# An antibody Fv against a Pseudomonadota ATPase

The target was an ATPase from Pseudomonadota: MSNTTHSNSSIATGHVALQRELPHEPAAVYAAWSRREALQRWGHPGSGWWLAFDRFTFRVGQSDLCRFGPEGEPGFVNENRYLALEPQRRIVYASTLAPAGDAPQAPSFAGVVAVEIEALPGGGSRLRFQETGLYFDGGADDEAGHQAGWEQMLDQLAAYLDAQQQAQQQQQT

The starting Fv, numbered sequentially along each chain, was: VH: QVQLVQSGAEVKKPGASVKVSCKAFGYTFTRYYIHWVRQAPGQGLEWVGWIYPDSGATNYAQKFQGRVTMTRDTSISTAYMELSRLRSDDTAVYYCARYDPPRPSRVIWGQGTMVTVSS VL: DIQMTQSPSSVSASVGDRVTIACRASESVGYLLNWYQQRPGKAPQLLIYAKSRVKSGVPSRFSGSGSGTDFTLTINSLQPEDFATYYCQQSHSSPYTFGGGTKLEIK

Co-folded model of the target and the binder:
């Protein structure tokens, strides 16, 4: 329990749940998750990090393969296998995260992400985010770290959607 | 238990080199970066560089480029930092740390190695 | 390189006091800001990561806040064991620079 002596023998569980109310319709919110170019703009830990898709499918039963990290570093590999895609309502995928390496590495995290989008009565959307899984080599701080990362990315999602709306308004004027 | 154990104190003359070792225990050595940080007496912490033991890739602070070499031996889970052409202002405690910038909560520090450079 | 500026460089305070320490980055580091405590003769120890996440085992009197370029470490109800030097560090991009440190002295 508290006496784990080897990190690869210790697996922890975790659950991250976040919510945002966004002044953007469900279609716009869903599009931000369903398009490679959108994810490359907001779906990273923050400015100064690179992110690239080796494969982008956004199709049930298939997977996306993504690499990311701080500038100048080998980074991490993320693979997301889509389990359910309900337009404008729900995105569910199995997710693995592993350190980058010359050969495929065992994951440091494996779990399921669920994103649910609902229209608000007065306009806009409520986005509910959940991530549940296992932290390989895990400790008490891994869940908090995943939560911090997703809080940042969801803030970037909101900023991305605001910018997209502004750009469309400029085109119309 | 996860820990990093460093080699003992060194006393060197200006112009010499020093090689400090950092042996990892209790975790998979190749899955985490090893960072080197130094601290001159009475001064703050200064980042020297990192090595990624899986590939051996390195990144050094510009100040040390050309004088520092970081290597590792994965068969004995040991990282090394070599600093050449030593000067008196290289006198410091040199720390190794297991550190991943995206996962800083997993940081583990070695105990430090005092390197004294005196004429 | 991202420069990290801490203030004050030292502070004297009494047991039970609330102490704040500031850290400013020369450019945005987002949420990727850590705080360390270092006791004399010891390696630094992580207190706060991701700007505000308290590392497991660290007393709840420690907290972090801020974002982007401006960050604060707060110690509520200062205890005698809190005598140490405190460092911020950005983990946004290499070189992963540290602030100059703040020495906390107990009156």
């Amino acid at each position: 329990m508290s006496n784990t002596t080897h990190s690869n023998s210790s697996i922890a569980t975790g659950h991250v749940a976040l919510q945002r109310e966004l002044p953007h319709e469900p279609a716009a919110v869903y599009a931000a998750w369903s398009r490679r170019e959108a994810l490359q703009r907001w779906g990273h830990p923050g400015s100064g990090w690179w992110l690239a898709f080796d494969r982008f499918t956004f199709r049930v039963g298939q997977s996306d393969l993504c690499r990311f990290g701080p500038e100048g570093e080998p980074g991490f590999v993320n693979e997301n296998r889509y389990l359910a895609l309900e337009p404008q309502r729900r995105i569910v995928y199995a997710s693995t995260l592993a350190p980058a390496g010359d050969a495929p590495q065992a994951p440091s995290f494996a779990g399921v992400v669920a994103v649910e989008i609902e229209a608000l009565p007065g306009g806009g959307s409520r986005l509910r985010f959940q991530e549940t899984g296992l932290y390989f080599d895990g400790g008490a701080d891994d869940e908090a770290g995943h939560q911090a990362g997703w809080e940042q990315m969801l803030d970037q999602l909101a900023a991305y959607l605001d910018a997209q709306q502004q750009a469309q308004q400029q085109q119309q004027t | 238990q996860v820990q990093l154990v460093q080699s003992g104190a060194e006393v060197k003359k200006p112009g010499a080199s020093v090689k400090v070792s950092c042996k990892a225990f209790g975790y998979t050595f190749t899955r985490y970066y090893i960072h080197w940080v130094r601290q001159a007496p009475g001064q703050g912490l200064e980042w020297v560089g990192w090595i990624y033991p899986d590939s051996g890739a390195t990144n050094y602070a510009q100040k040390f480029q050309g004088r520092v070499t970081m290597t590792r031996d994965t068969s004995i889970s040991t990282a090394y930092m070599e600093l050449s052409r030593l000067r008196s202002d290289d006198t410091a405690v040199y720390y190794c740390a297991r550190y991943d910038p995206p996962r800083p909560s997993r940081v583990i520090w070695g105990q430090g190695t005092m390197v004294t450079v005196s004429s | 390189d991202i420069q990290m500026t801490q203030s004050p460089s030292s502070v004297s305070a009494s047991v039970g006091d609330r102490v704040t320490i500031a850290c400013r980055a020369s450019e945005s580091v987002g949420y990727l800001l850590n705080w360390y405590q270092q006791r004399p003769g010891k390696a630094p120890q992580l207190l706060i990561y991701a700007k505000s996440r308290v590392k497991s085992g660290v007393p709840s009197r420690f907290s972090g806040s801020g974002s982007g370029t401006d960050f604060t470490l707060t110690i509520n109800s200062l205890q005698p064991e809190d005598f140490a030097t405190y460092y911020c560090q950005q983990s946004h991009s290499s070189p992963y620079t540290f602030g100059g440190g703040t020495k906390l002295e107990i009156k």

All structures and binding outcomes described here were predicted by computation, and none was measured.

## Design 1

Heavy-chain Y52F/light-chain H92N appeared highly beneficial to predicted binding, and this design became the incumbent. In CDR-L3, Asn92 kept the histidine's contacts with target Ser47 and added hydrogen bonds to target Trp49, suggesting that a compact amide suited this site. In CDR-H2, Phe52 rested against target Pro99, giving up the tyrosine's packing against Pro74 and Ala100 and its bond to the Ala100 backbone. Neither change was tested alone.

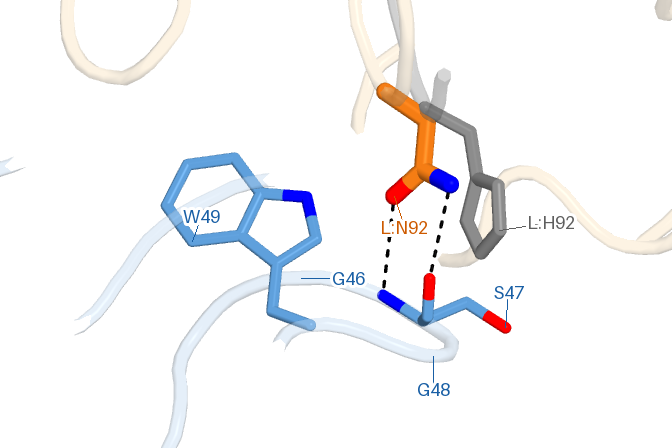
Light-chain H92N beside target Ser47 and Trp49, with the old side chain gray, the new one orange and target residues blue. Only one of the repeated predictions is pictured each time, with dashes for its possible hydrogen bonds; the description keeps to bonds found in a majority of the models.

## Design 2

With light-chain G30I/Y31I/V54Y on the binder, predicted binding was sharply down against the incumbent. Tyr31 of CDR-L1 had lain against the target helix at Ala148, Gly149 and Gln152, whereas the other two positions only grazed the target. No reliable pose emerged, but branched isoleucine may have fitted that shallow surface less well than a flat ring.

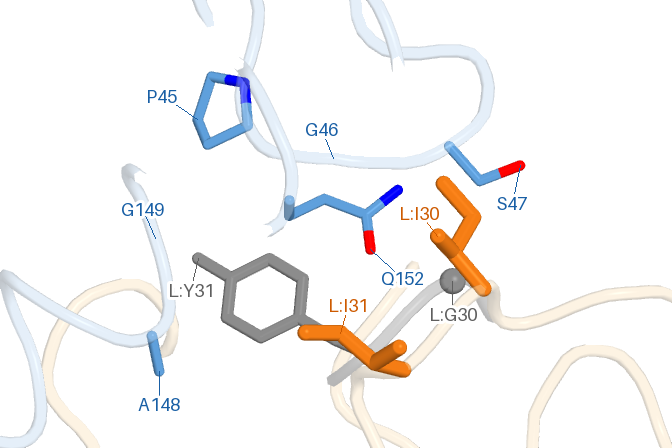
Light-chain G30I/Y31I laid onto the earlier design's pose, near target Ser47, Ala148, Gly149 and Gln152.

## Design 3

Here heavy-chain R103N/light-chain Y31S was examined, and modelled binding was greatly diminished. Light-chain Ser31 hydrogen-bonded to target Gln152 but no longer covered the helix. In CDR-H3, position 103 only brushed target His146 both before and after, so the missing ring was the likelier cause.

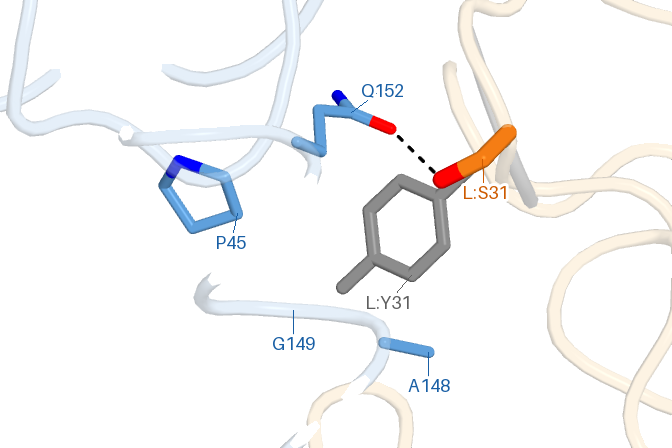
Light-chain Y31S beside target Pro45, Ala148, Gly149 and Gln152.

## Design 4

Under the heavy-chain T28R/light-chain A50I variant, interaction with the target was predicted to be strongly disfavoured. Thr28 of CDR-H1 had sat at the edge of the interface near target Asp137, and Ala50 of CDR-L2 near target Ala148. Both replacements added bulk, but the complex could not be modelled confidently, and the faint earlier contacts did not explain the loss.

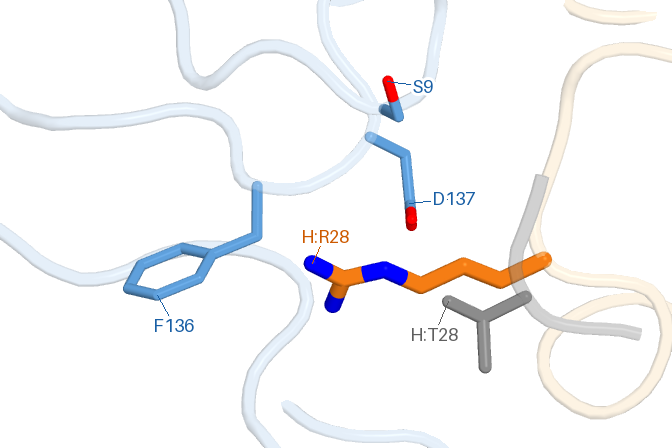
Heavy-chain T28R near target Ser9, Phe136 and Asp137.

## Design 5

Where heavy-chain R106N/light-chain R53L was made, computed affinity fell steeply. Arg106 of CDR-H3 had formed a salt bridge with target Asp142 and a hydrogen bond to the Phe136 backbone, while Arg53 of CDR-L2 had paired with target Glu151. No dependable structure was obtained, but neutral replacements presumably left both acidic groups without their countercharges.

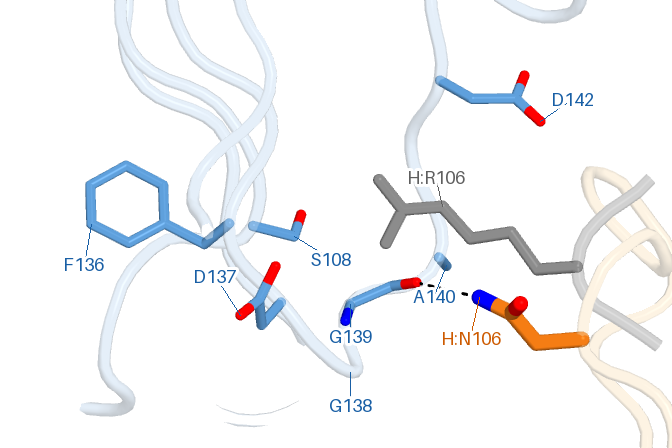
Heavy-chain R106N near target Phe136, Asp137 and Asp142.

## Design 6

The verdict on heavy-chain R31I/D54K with light-chain Y31F was much reduced predicted binding. In the heavy chain, Arg31 had paired with target Asp137, and Asp54 had hydrogen-bonded to target Asp102 and Gln105. The light-chain change removed only a hydroxyl from the ring on the target helix. With the new pose uncertain, the cost could not be divided among them.

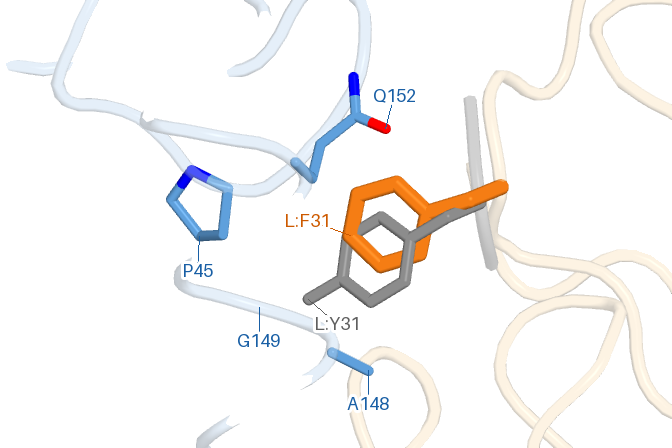
Light-chain Y31F laid onto the earlier design's pose, beside target Ala148, Gly149 and Gln152.

## Design 7

Heavy-chain Y32N/P102F/R106K appeared beneficial to modelled binding and was carried forward. In CDR-H3, Pro102 had touched target Trp49 and Phe76; Phe102 also reached Pro45, Phe68 and Leu97, plausibly filling a hydrophobic pocket more completely. Asn32 of CDR-H1 gave up the tyrosine's contact with target Asp137. Heavy-chain Lys106 paired with that aspartate instead of target Asp142, which was now held by heavy-chain Arg103. Packing and rearranged charges could both have contributed.

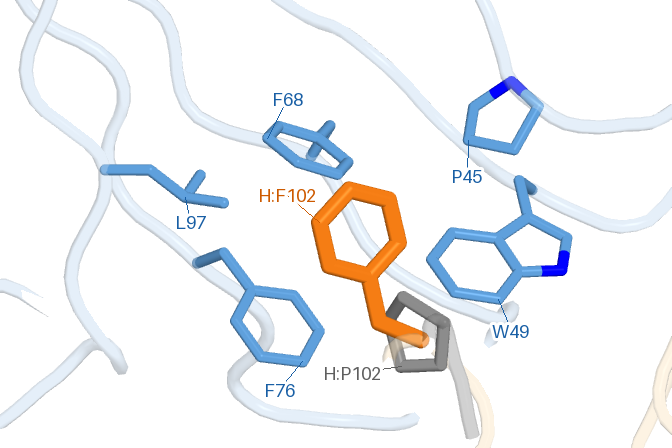
Heavy-chain P102F among target Pro45, Trp49, Phe68, Phe76 and Leu97.

## Design 8

Heavy-chain G26R/F52Y with light-chain Y49R left predicted binding far down against the incumbent. The two heavy-chain positions had made only glancing contacts, but light-chain Tyr49, a framework residue, had pressed against target Asp141 and hydrogen-bonded to its side chain and backbone. Arginine, despite its complementary charge, may not have reproduced that fit, although there was no trustworthy pose to confirm this.

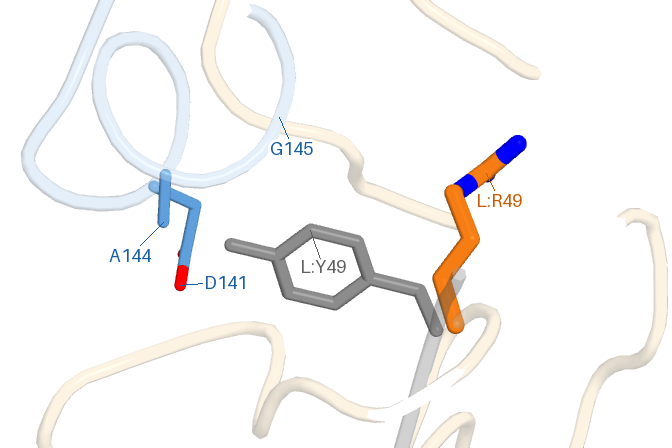
Light-chain Y49R laid onto the earlier design's pose, near target Asp141, Ala144 and Gly145.

## Design 9

Here heavy-chain R103Y with light-chain Y31L/S91V was examined, and computed binding was diminished. Heavy-chain Arg103 had bonded to the backbone of target Phe136 and Asp137 and paired with Asp142; tyrosine engaged target His146 instead. Light-chain Leu31 retained only target Gln152 on the helix, and light-chain position 91 remained peripheral. Heavy-chain Lys106 took over the Asp142 salt bridge, perhaps cushioning the losses.

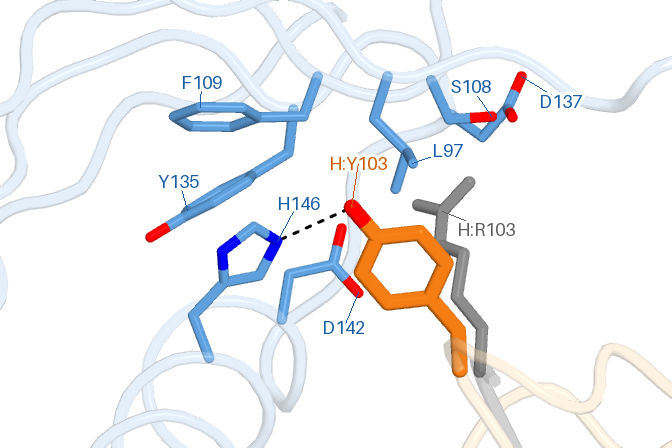
Heavy-chain R103Y near target Asp137, Asp142 and His146.

## Design 10

Under heavy-chain F52L/F102W with light-chain S93R, the predicted interaction was essentially unaffected, and the incumbent stayed. Heavy-chain Trp102 met the same pocket residues as phenylalanine, suggesting room for a larger ring but little reward. Heavy-chain Leu52 settled against target Pro74, and light-chain Arg93 scarcely reached the target.

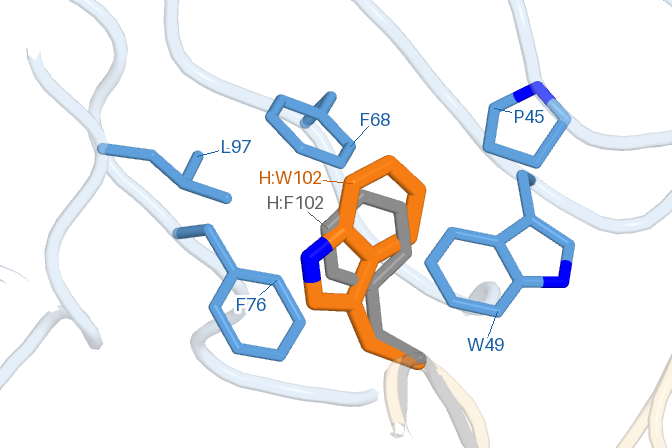
Heavy-chain F102W among target Pro45, Trp49, Phe68, Phe76 and Leu97.

## Design 11

Where heavy-chain Y27K/R103K and light-chain S94A were made, expected affinity slipped. Heavy-chain Tyr27 and light-chain Ser94 had little contact to lose. Heavy-chain Lys103 kept a positive charge yet lost the arginine's backbone bonds and its bridge to target Asp142, which again passed to heavy-chain Lys106. This suggested that the target loop favoured a guanidinium group, which spreads its hydrogen-bond donors over a broad plane.

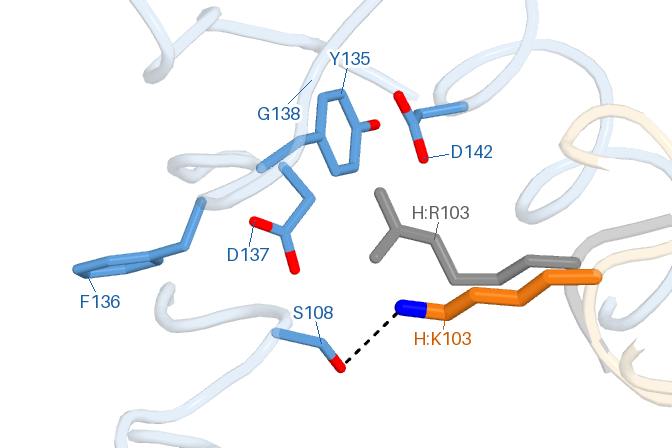
Heavy-chain R103K near target Ser108, Phe136, Asp137 and Asp142.

## Design 12

The verdict on heavy-chain K106H with light-chain Y31L/L32A was severely reduced modelled binding. Heavy-chain Lys106 had paired with target Asp137, a role for which mostly neutral histidine is poorly suited. Light-chain Tyr31 and Leu32 had covered the target's helix and Trp49, respectively, and both became smaller. The variant could not be placed with confidence, possibly because several supports weakened together.

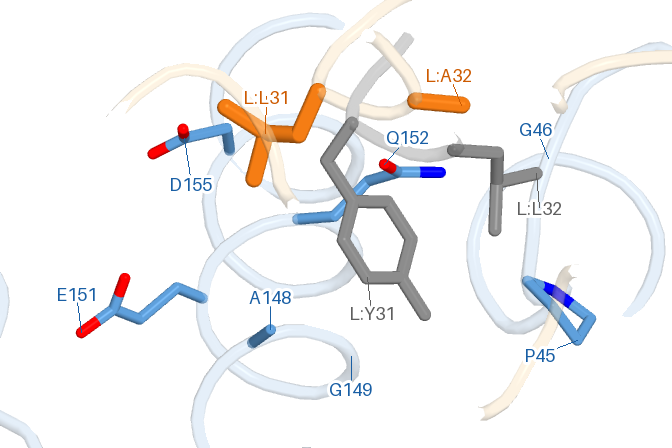
Light-chain Y31L/L32A near target Pro45, Ala148, Gly149 and Gln152.

## Design 13

Heavy-chain F52Y/F102L/K106R appeared beneficial to predicted binding, and this design became the incumbent. Heavy-chain Tyr52 again lay against target Pro74 and Ala100 and bonded to the Ala100 backbone, presumably through its hydroxyl. Heavy-chain Leu102 held all the pocket contacts except target Pro45, so an aromatic ring seemed unnecessary there. Heavy-chain Arg106 kept the bridge to target Asp137, while heavy-chain Arg31 gained contacts with target Ala100, Gly101 and Ala103. No single change could be credited.

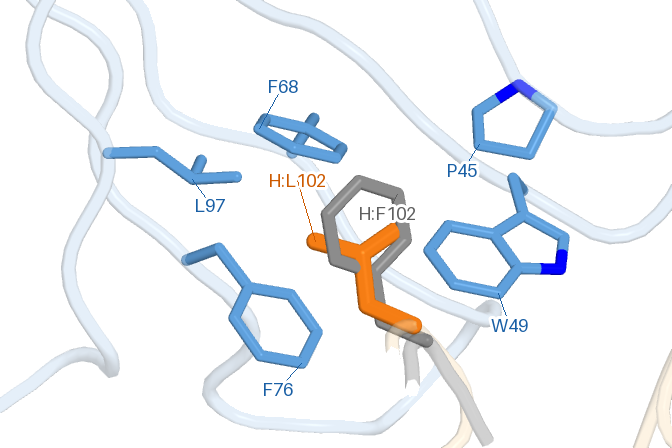
Heavy-chain F102L among target Pro45, Trp49, Phe68, Phe76 and Leu97.

## Design 14

With light-chain K55W/N92Q on the binder, computed binding was down against the incumbent. Light-chain Gln92 kept a bond to the target Ser47 backbone and gained one to Trp49, but lost those to the Ser47 side chain and Gly48 backbone. The longer amide may have matched this loop less closely. Trp55 of CDR-L2 added packing against target Asp141 but removed a positive charge beside it, another possible cost.

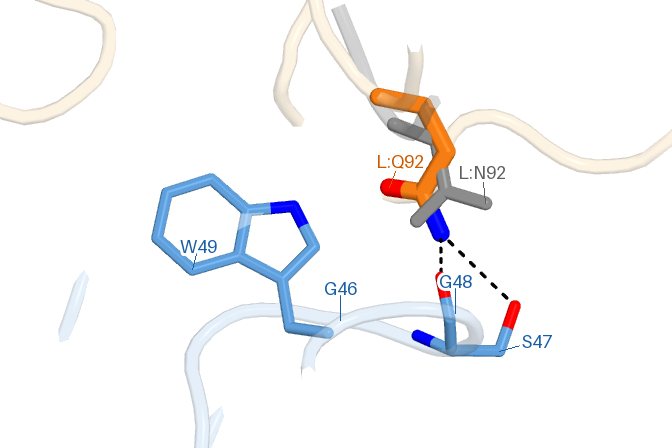
Light-chain N92Q beside target Gly46, Ser47, Gly48 and Trp49.

## Design 15

Here light-chain Y31L/K55L/S91N was examined, and predicted binding was greatly diminished. Light-chain Leu31 reached only target Gln152, where tyrosine had also covered Pro45, Ala148 and Gly149. Light-chain Leu55 leaned on target Asp141, light-chain Tyr49 lost its bond to that side chain, and light-chain Asn91 hardly touched target Trp49. Poorer helix coverage and a disturbed Asp141 site probably both mattered.

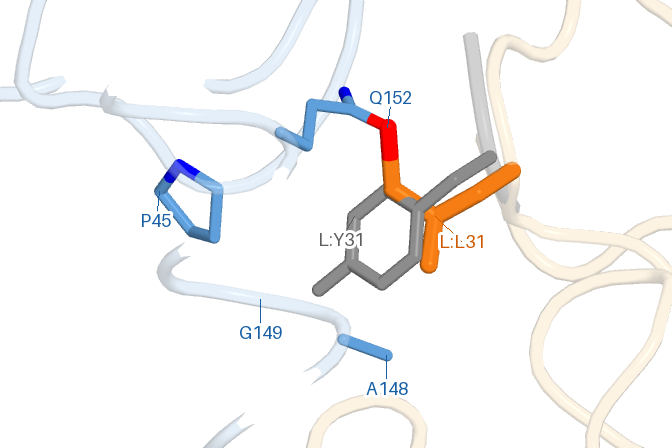
Light-chain Y31L beside target Pro45, Ala148, Gly149 and Gln152.

## The resulting complex

Design 13 was the best overall: VH: QVQLVQSGAEVKKPGASVKVSCKAFGYTFTRNYIHWVRQAPGQGLEWVGWIYPDSGATNYAQKFQGRVTMTRDTSISTAYMELSRLRSDDTAVYYCARYDPLRPSRVIWGQGTMVTVSS VL: DIQMTQSPSSVSASVGDRVTIACRASESVGYLLNWYQQRPGKAPQLLIYAKSRVKSGVPSRFSGSGSGTDFTLTINSLQPEDFATYYCQQSNSSPYTFGGGTKLEIK

It differed from the start by heavy-chain Y32N/P102L and light-chain H92N, heavy-chain positions 52 and 106 having returned to their starting residues. Its predicted binding was far better than that of the start, and its interface was modelled with confidence.

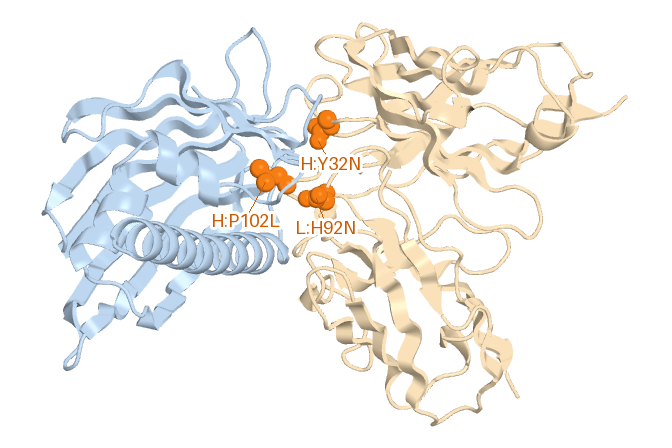
The whole final complex, with the target pale blue, the binder pale orange and side chains that differ from the start as orange spheres.

## What this target wants from a binder

Because changes always came in groups, preferences at single positions remained inferences. The predictions favoured a substantial hydrophobic side chain at heavy-chain 102, facing target Trp49, Phe68, Phe76 and Leu97; leucine sufficed, and tryptophan offered no evident advantage over phenylalanine. They also favoured tyrosine at light-chain 31 against the target helix, asparagine at light-chain 92 beside target Ser47 and, less clearly, tyrosine at heavy-chain 52.

The target's acidic residues were best met by cations and well-placed hydrogen-bond donors: arginine at heavy-chain 103 for Asp142, arginine or lysine at heavy-chain 106 for Asp137, light-chain Arg53 for Glu151, and light-chain Tyr49 for Asp141.

The predictions argued against neutralising those cations, substituting even lysine for heavy-chain Arg103, lengthening light-chain Asn92 or replacing light-chain Tyr49. Most consistently, they disfavoured every design that gave up light-chain Tyr31.